Substitutions in a minibinder against a Magnetospirillum FeoA-like protein

The surface that the binder covers is an exposed β-strand edge, together with the helices, strand and loops beside it, on the ferrous iron transporter FeoA-like domain-containing protein of Magnetospirillum. The binder is a 78-residue miniprotein. All structures and binding outcomes here are computed predictions, with no affinity measurements behind them.

Target sequence, possibly one domain of the protein: MTSLTPDLIQSRRSNQTVRAMPLAQAKIGNVLRVVALRGGGKEIEELAAAGFTPGRLCVVLSLLPGGATLIGLDERRLAIGSNVAAEIWVRLVAG

Starting binder: QFIPFREMFEELDKGKPNIEYLFIFPDKKEKRIFLKTLIRDFKKYKKSKSKKEVEILTKLFEKLLRKNFKNYKKILKQ

Predicted complex (target, then binder):
């Protein structure tokens, strides 16, 4: 029983990645990092102007009937309709 | 008892400075559902408040609605 793989062990990288998901799939209390805002509508531009941009942290404060998502972003509260939330990609941040 | 907008109403009620609200609903039907829900929940939230508190809070809530929904009363009637 020889240790024949020390170089293989050293060459392995840990690939622990949280997969991006649409904001529309997030749950109450999720802490999220914004990955991408897809699409090109005026609504996406409004979000970006409000500071909702890739790399930002936000939290899901509530989910509403009809699929809208209420988000906390520092001193801003954003209520985002389901169609827009489906075009926003986020990833869960470990706690 | 259950109020999905509780944290927003509490922030509004306590007059926290610099809290900004932005509502982004391109779909007309979803906008109407959101607005009806918001108003329904506000009515539930204010039941625990005194008459003086309700007066102040209602003025703040109406300012929030006007800022985010031009002619919100017309939207509700459609």
């Amino acid at each position: 029983m020889t240790s024949l793989t020390p170089d293989l062990i050293q060459s392995r990288r840990s690939n622990q990645t949280v997969r991006a998901m649409p904001l529309a799939q997030a749950k109450i209390g999720n802490v999220l990092r914004v990955v991408a805002l897809r699409g090109g509508g005026k609504e996406i531009e409004e979000l970006a102007a409000a500071g909702f941009t890739p790399g930002r942290l936000c939290v899901v404060l509530s989910l509403l009937p009809g699929g809208a998502t209420l988000i906390g972003l520092d001193e801003r509260r954003l209520a985002i309709g389901s169609n827009v939330a489906a075009e926003i990609w986020v990833r869960l941040v470990a706690g | 008892q259950f109020i999905p907008f509780r944290e927003m109403f509490e922030e509004l009620d306590k007059g926290k400075p610099n809290i900004e609200y932005l509502f982004i609903f391109p779909d007309k039907k979803e906008k109407r559902i959101f607005l009806k829900t918001l108003i329904r929940d506000f009515k539930k939230y204010k039941k625990s408040k005194s008459k003086k508190e309700v007066e102040i809070l209602t003025k703040l809530f109406e300012k929030l609605l006007r800022k985010n929904f031009k002619n919100y009363k017309k939207i509700l009637k459609q």

In the starting model, the binder strand spanning Glu20 to Ile24 pairs through backbone hydrogen bonds with target Glu75, Arg77, Ala79 and Gly81. The binder's N-terminal segment and second helix lie against the region around target Leu64 and Pro65. Each variant is built on, and compared with, the best design so far, called the parent. Substitutions are always in the binder.

(1) For the Ile24→Asn + Glu30→Gln variant, predicted affinity falls sharply. In the parent, Ile24 rests against target Glu43 and Leu47 while its backbone bonds to target Ala79 and Gly81, and Glu30, in the second helix, hydrogen-bonds to target Ser82. The variant cannot be placed reliably on the target, so its contacts are unknown. Asparagine lacks the β-branching and nonpolar surface that suit this strand position, making it the likelier cause, although the two substitutions are not separated.

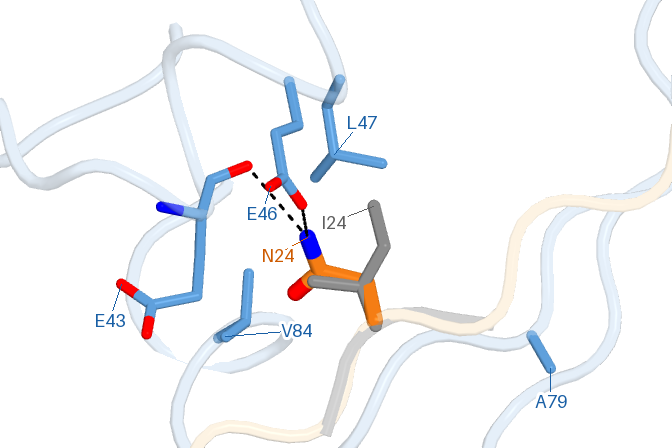
Ile24→Asn near target Glu43, Leu47 and Ala79, with the old side chain in gray, the new one in orange and target residues in blue. These views use one predicted model apiece and draw its polar contacts as dashes; the text counts only contacts that most of the models share.

(2) The Pro26→Ser variant gains predicted affinity and becomes the parent. Pro26, in the loop after the binder's strand, contacts target Glu43 and Val84. Serine retains only Glu43, and binder Phe25 loses its contact with target Ala79. The contacts therefore do not explain the gain. Removing the proline ring may let the loop adopt a more comfortable conformation.

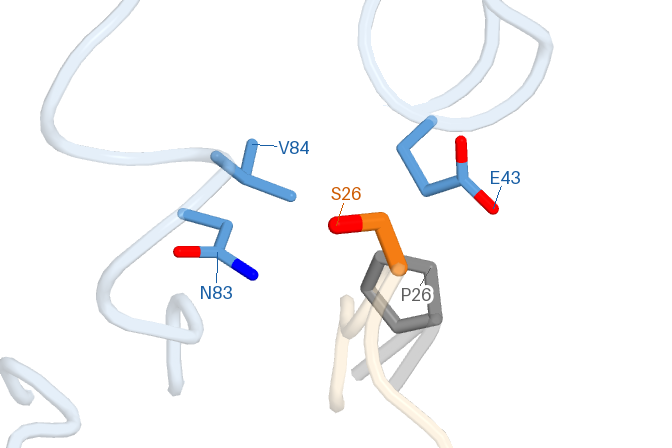
Pro26→Ser with target Glu43, Asn83 and Val84.

(3) Modelling Phe2→Tyr + Glu20→Arg + Ile24→Thr + Phe25→Leu suggests essentially unchanged binding, and the parent stays. Thr24, β-branched like isoleucine, preserves that position's contacts and adds a hydrogen bond to the backbone of target Ala79. Leu25 only grazes target Ala68 and Gly81, where phenylalanine sits firmly, and Tyr2 makes marginal new contacts. Arg20 gives up the salt bridge to target Arg76 and puts positive charge near target Arg77, whose salt bridge shifts from binder Glu11 to Glu7. Gains and losses may offset each other.

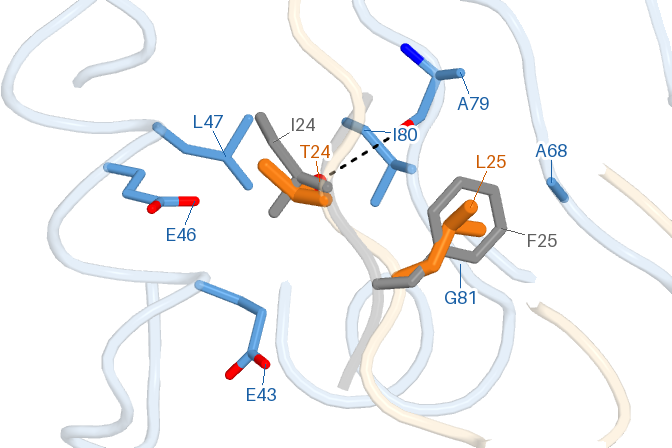
Ile24→Thr + Phe25→Leu with target Glu43, Leu47, Ala68, Ala79 and Gly81.

(4) In terms of predicted binding, Phe34→Tyr leaves the binder on par with the parent. Phe34 projects from the second helix onto target Leu64 and Ala79. Tyrosine keeps Leu64, exchanges Ala79 for Ala68, and hydrogen-bonds to the backbone of target Pro65 and Ala68. The hydroxyl finds partners, but these may only repay the cost of removing it from water. Phenylalanine is retained.

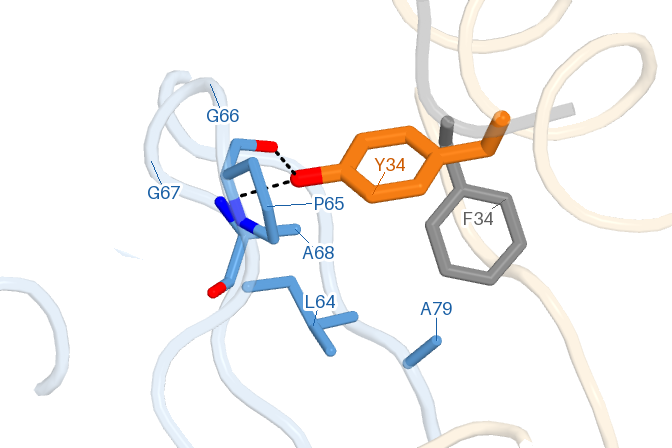
Phe34→Tyr with target Leu64, Pro65, Ala68 and Ala79.

(5) With Tyr21→Trp + Asp27→Asn present, the binder's grip on the target is expected to hold steady. On the strand, the larger ring of Trp21 keeps the contact with target Arg77 and extends to target Leu70. Loop residue 27 only brushes target Asn83, whether charged or neutral. The site apparently has room for a larger aromatic group without rewarding it, and neither substitution is kept.

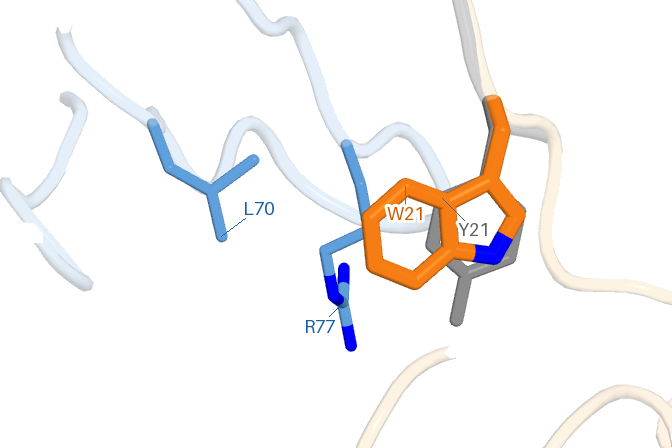
Tyr21→Trp with target Leu70 and Arg77.

(6) The change Glu20→Asp + Asp27→Glu is predicted to be neutral for binding. Although shorter, Asp20 maintains both the salt bridge to target Arg76 and the backbone bonds to target Glu75 and Arg77. The longer Glu27 reaches target Asn83 and forms a hydrogen bond. Such a bond at the rim probably competes with water and adds little. The parent is unchanged.

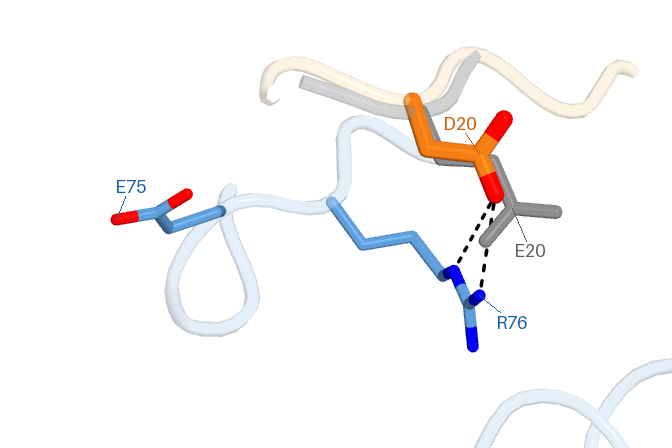
Glu20→Asp with target Glu75 and Arg76.

(7) For the Glu20→Arg variant, computed affinity stays level, so the parent is retained. Charge reversal, here tested alone, removes the salt bridge to target Arg76 but leaves the backbone bonds to target Glu75 and Arg77 intact. Binder Asn18 gains contact with target Glu75, and binder Ile24 with target Glu46 and Val84. Position 20 thus appears to contribute mainly through strand pairing.

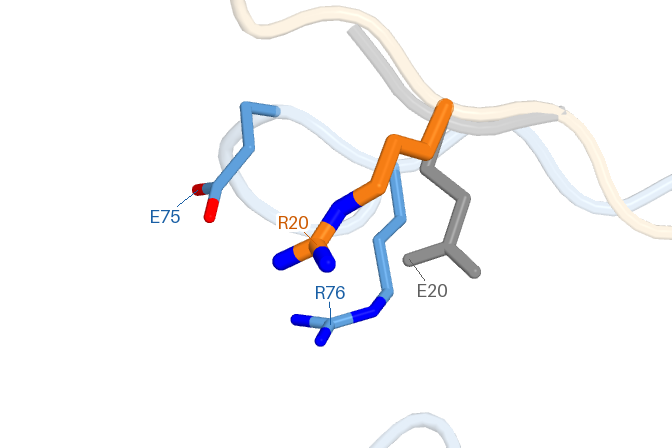
Glu20→Arg with target Glu75 and Arg76.

(8) The Glu30→Lys + Phe34→Leu variant keeps its predicted affinity and does not displace the parent. Lys30 still hydrogen-bonds to target Ser82, but lacks glutamate's bond to that residue's backbone and its close fit against Ser82 and target Gly81. The smaller Leu34 holds target Leu64 and no longer reaches target Ala79. This helix face seems to tolerate an opposite charge and a smaller hydrophobic group together.

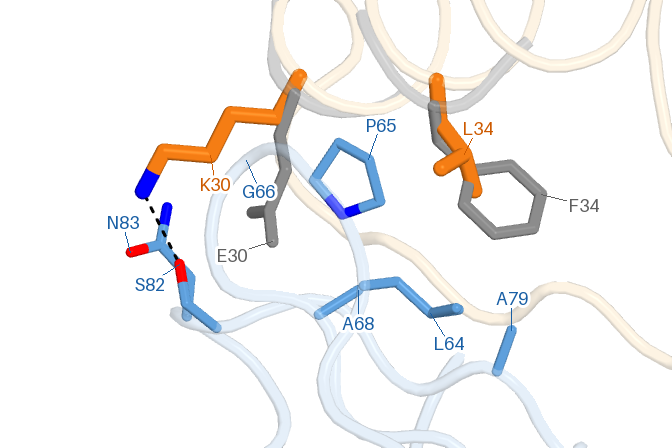
Glu30→Lys + Phe34→Leu with target Leu64, Ala79 and Ser82.

(9) Modelling Pro4→Ala + Glu20→Asn indicates no real change in binding, and neither is adopted. In the N-terminal loop, alanine only skims target Leu64, against which proline sits closely. Asn20 keeps the strand's backbone bonds and lies against target Arg76 without a salt bridge. The result again suggests that the charge at position 20 is dispensable.

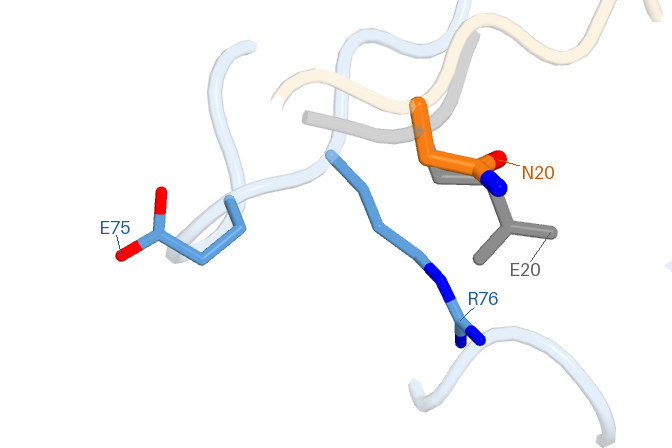
Glu20→Asn with target Glu75 and Arg76.

(10) For binding the target, Glu30→Tyr + Ile33→Glu is computed to make the binder comparable to the parent, which stays. Tyr30 leaves target Gly81 and Ser82 and instead hydrogen-bonds to the backbone of target Pro65, Gly66 and Ala68. One helical turn away, Glu33 loses the slight contact that isoleucine has with target Gly66. Exposed target backbone seems to offer position 30 alternative polar partners of similar worth.

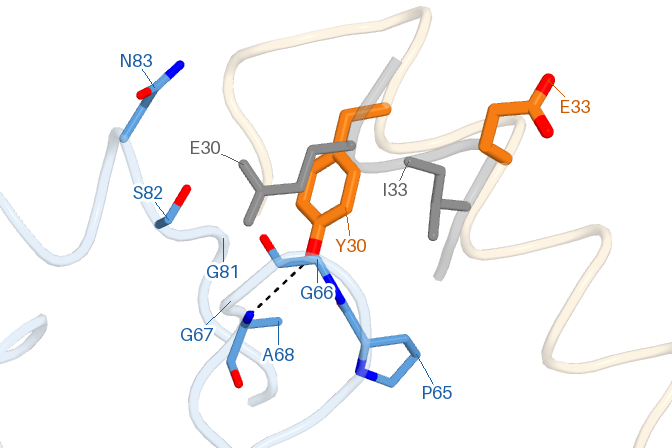
Glu30→Tyr + Ile33→Glu with target Pro65, Gly66, Ala68 and Ser82.

(11) Given Phe2→Leu + Glu11→Arg + Glu20→Leu + Phe34→Pro, the binder's hold is predicted to loosen greatly, and the variant is discarded. No dependable binding geometry emerges. Proline is a strong suspect, since it cannot donate a helical backbone hydrogen bond and replaces the ring that covers target Leu64 and Ala79. Arg11 could also repel target Arg77, the salt-bridge partner of Glu11, while Leu20 cannot form a salt bridge with target Arg76. Phe2 has no stable contact to lose. The individual contributions remain unresolved.

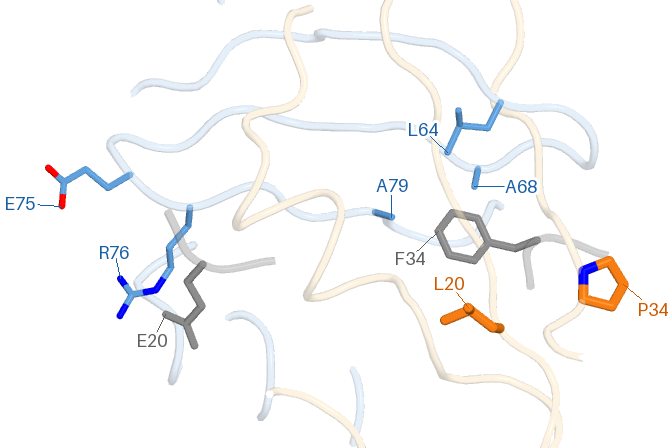
Glu20→Leu + Phe34→Pro, laid onto the parent's pose, with target Leu64, Glu75, Arg76 and Ala79.

(12) The change Phe9→Leu + Tyr21→Phe is predicted to stabilize binding, and this variant becomes the parent. Position 9, in the first helix, has no persistent target contact before or after. Phe21 lies against target Arg77 as tyrosine does, while new contacts form between binder Glu11 and the same arginine and between binder Phe34 and target Ala68. Losing the hydroxyl or repacking the first helix might improve the fit, but neither substitution can be credited alone.

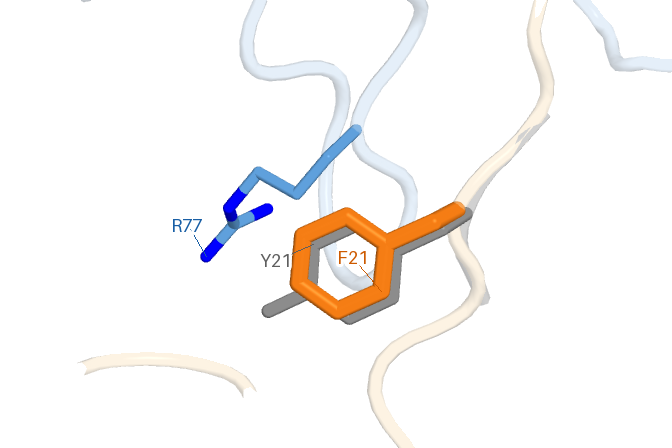
Tyr21→Phe with target Arg77.

(13) For the Glu55→Lys variant, predicted affinity remains about the same. This third-helix position is away from the target with either side chain, which probably explains why the charge reversal matters little. Binder Asn18 picks up a contact with target Glu75, but the substitution is not carried forward.

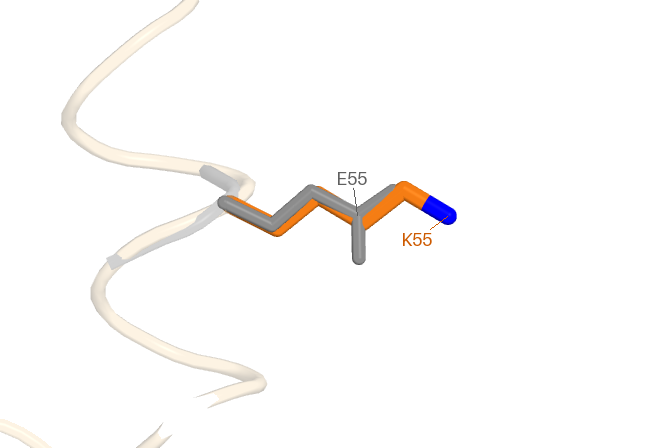
Glu55→Lys, with no target residue close enough to be drawn.

(14) The Phe5→Met + Glu30→Asp variant retains its modelled affinity, leaving the parent in place. Methionine, flexible and nonpolar, reproduces the contacts of loop residue Phe5 with target Leu64 and Pro65. The shorter Asp30 loses the hydrogen bonds to target Ser82 and only brushes that residue and target Gly66. Those bonds appear not to be essential.

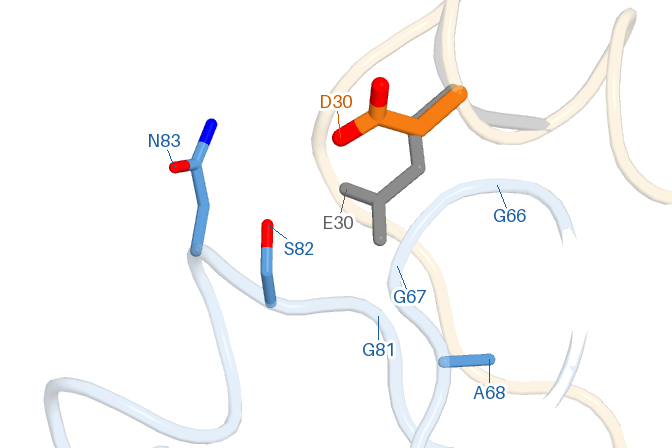
Glu30→Asp with target Gly66, Gly81 and Ser82.

(15) Modelling Pro4→Ser + Leu22→Ile points to unaltered binding, and the parent stands. Ser4 has only a faint contact with target Pro65, against which Pro4 now rests. In the middle of the strand, Ile22 preserves the backbone bonds to target Arg77 and Ala79 and the side-chain contact with target Leu78. Either aliphatic isomer seems to suit this position.

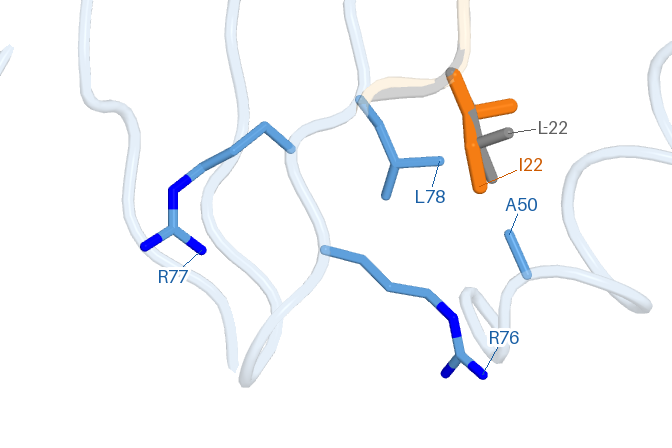
Leu22→Ile with target Ala50, Arg77 and Leu78.

(16) In predicted binding, Phe25→Gln + Glu30→Asp makes the binder far inferior to the parent, and the pair is dropped. Phe25, just past the strand, covers target Ala68 and Gly81, whereas glutamine leaves them and only grazes target Glu43 and Val84. Asp30 again loses the bonds to target Ser82. Because Asp30 is tolerated in variant 14, and Leu25 in variant 3, the likely cause is a polar group replacing the hydrophobic cover at position 25. Gln25 is not tested alone, however.

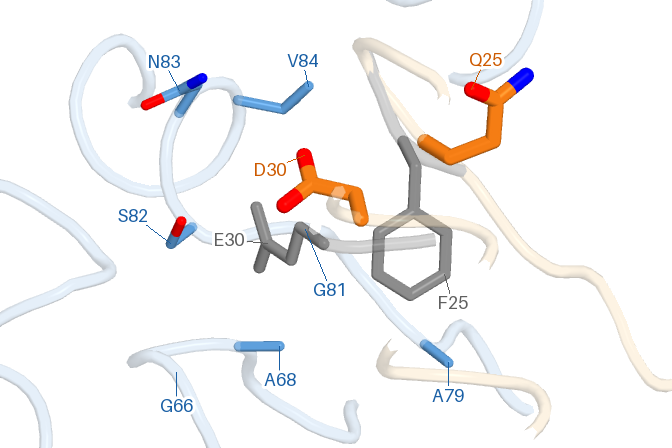
Phe25→Gln + Glu30→Asp with target Ala68, Gly81, Ser82 and Val84.

(17) With Glu11→Leu in place, the binder's hold is expected to stay much as it is. Leucine abandons the salt bridge and close contact with target Arg77, making only light contact with target Leu61 and Leu70. The ion pair from the first helix therefore seems to contribute little, or is offset by these weak nonpolar contacts. Glu11 is retained.

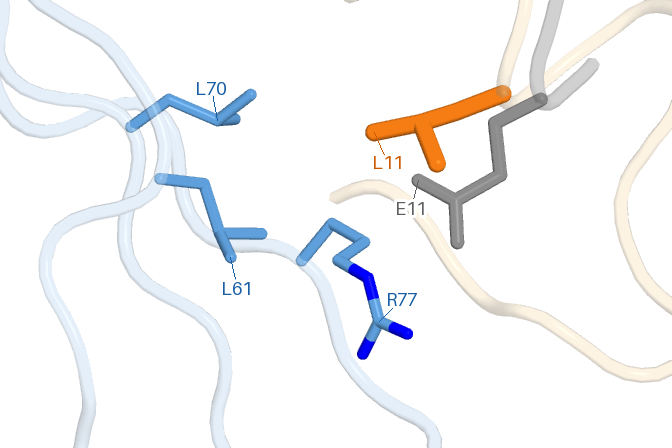
Glu11→Leu with target Leu61, Leu70 and Arg77.

(18) The change Glu7→Ile + Leu38→Ala + Ser48→Thr + Glu62→Asp is predicted to stabilize binding and is adopted. In the first helix, Ile7 settles against target Leu61, which glutamate only skims. The other substituted positions, in the second and third helices, make no lasting target contact. Binder Ile33 gains contact with target Gly66, while Glu11 fits less closely against target Arg77 but keeps its salt bridge. The new hydrophobic pairing is the most direct explanation, though effects of the other substitutions on the fold cannot be excluded.

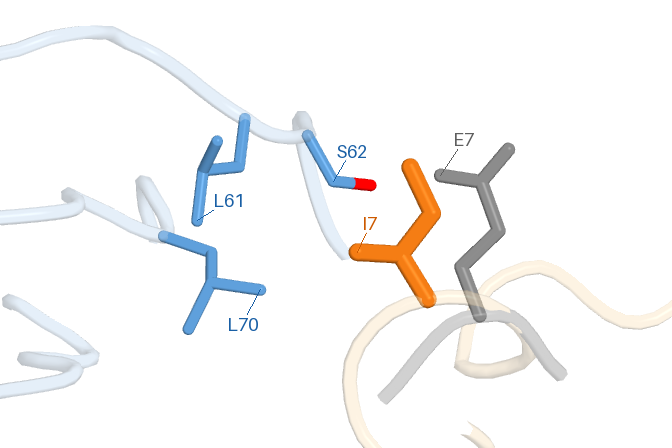
Glu7→Ile with target Leu61, Ser62 and Leu70.

Variant 18 is the best design overall. It carries Glu7→Ile + Phe9→Leu + Tyr21→Phe + Pro26→Ser + Leu38→Ala + Ser48→Thr + Glu62→Asp, its interface is modelled with confidence, and it is predicted to bind far better than the starting design.

Final binder: QFIPFRIMLEELDKGKPNIEFLFIFSDKKEKRIFLKTAIRDFKKYKKTKSKKEVEILTKLFDKLLRKNFKNYKKILKQ

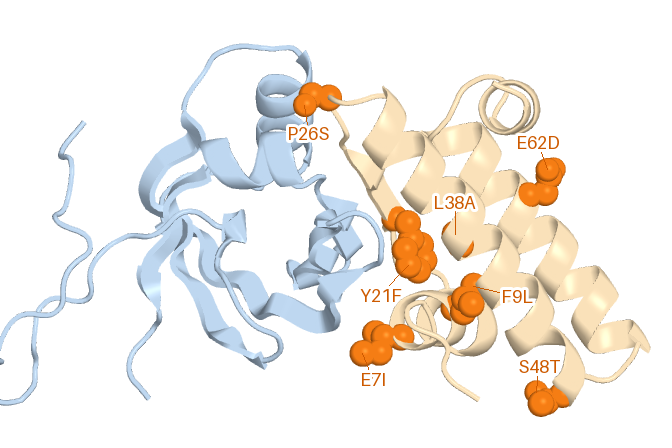
The final complex, with the target in pale blue, the binder in pale orange and side chains that differ from the start as orange spheres.

For this target, the predictions favor a binder strand at positions 20 to 24 that pairs with the backbone from target Glu75 to Gly81, supported by nonpolar side chains. On the binder, this means an aromatic residue at 21 against target Arg77, an aliphatic one at 22 against target Leu78, a β-branched one at 24 against target Glu43 and Leu47, and a hydrophobic one at 25 over target Ala68 and Gly81. Serine is preferred to proline at 26. Largely nonpolar side chains at binder positions 5 and 34 cover target Leu64, and isoleucine at 7 probably helps by covering target Leu61. Binder positions 20 and 30 accept varied side chains of either charge, and neither the salt bridges nor the added hydrogen bonds show a clear predicted benefit. The substitutions to avoid, each inferred from a variant with several changes, are asparagine at 24, glutamine at 25, proline within the helix at 34 and possibly arginine at 11, facing target Arg77.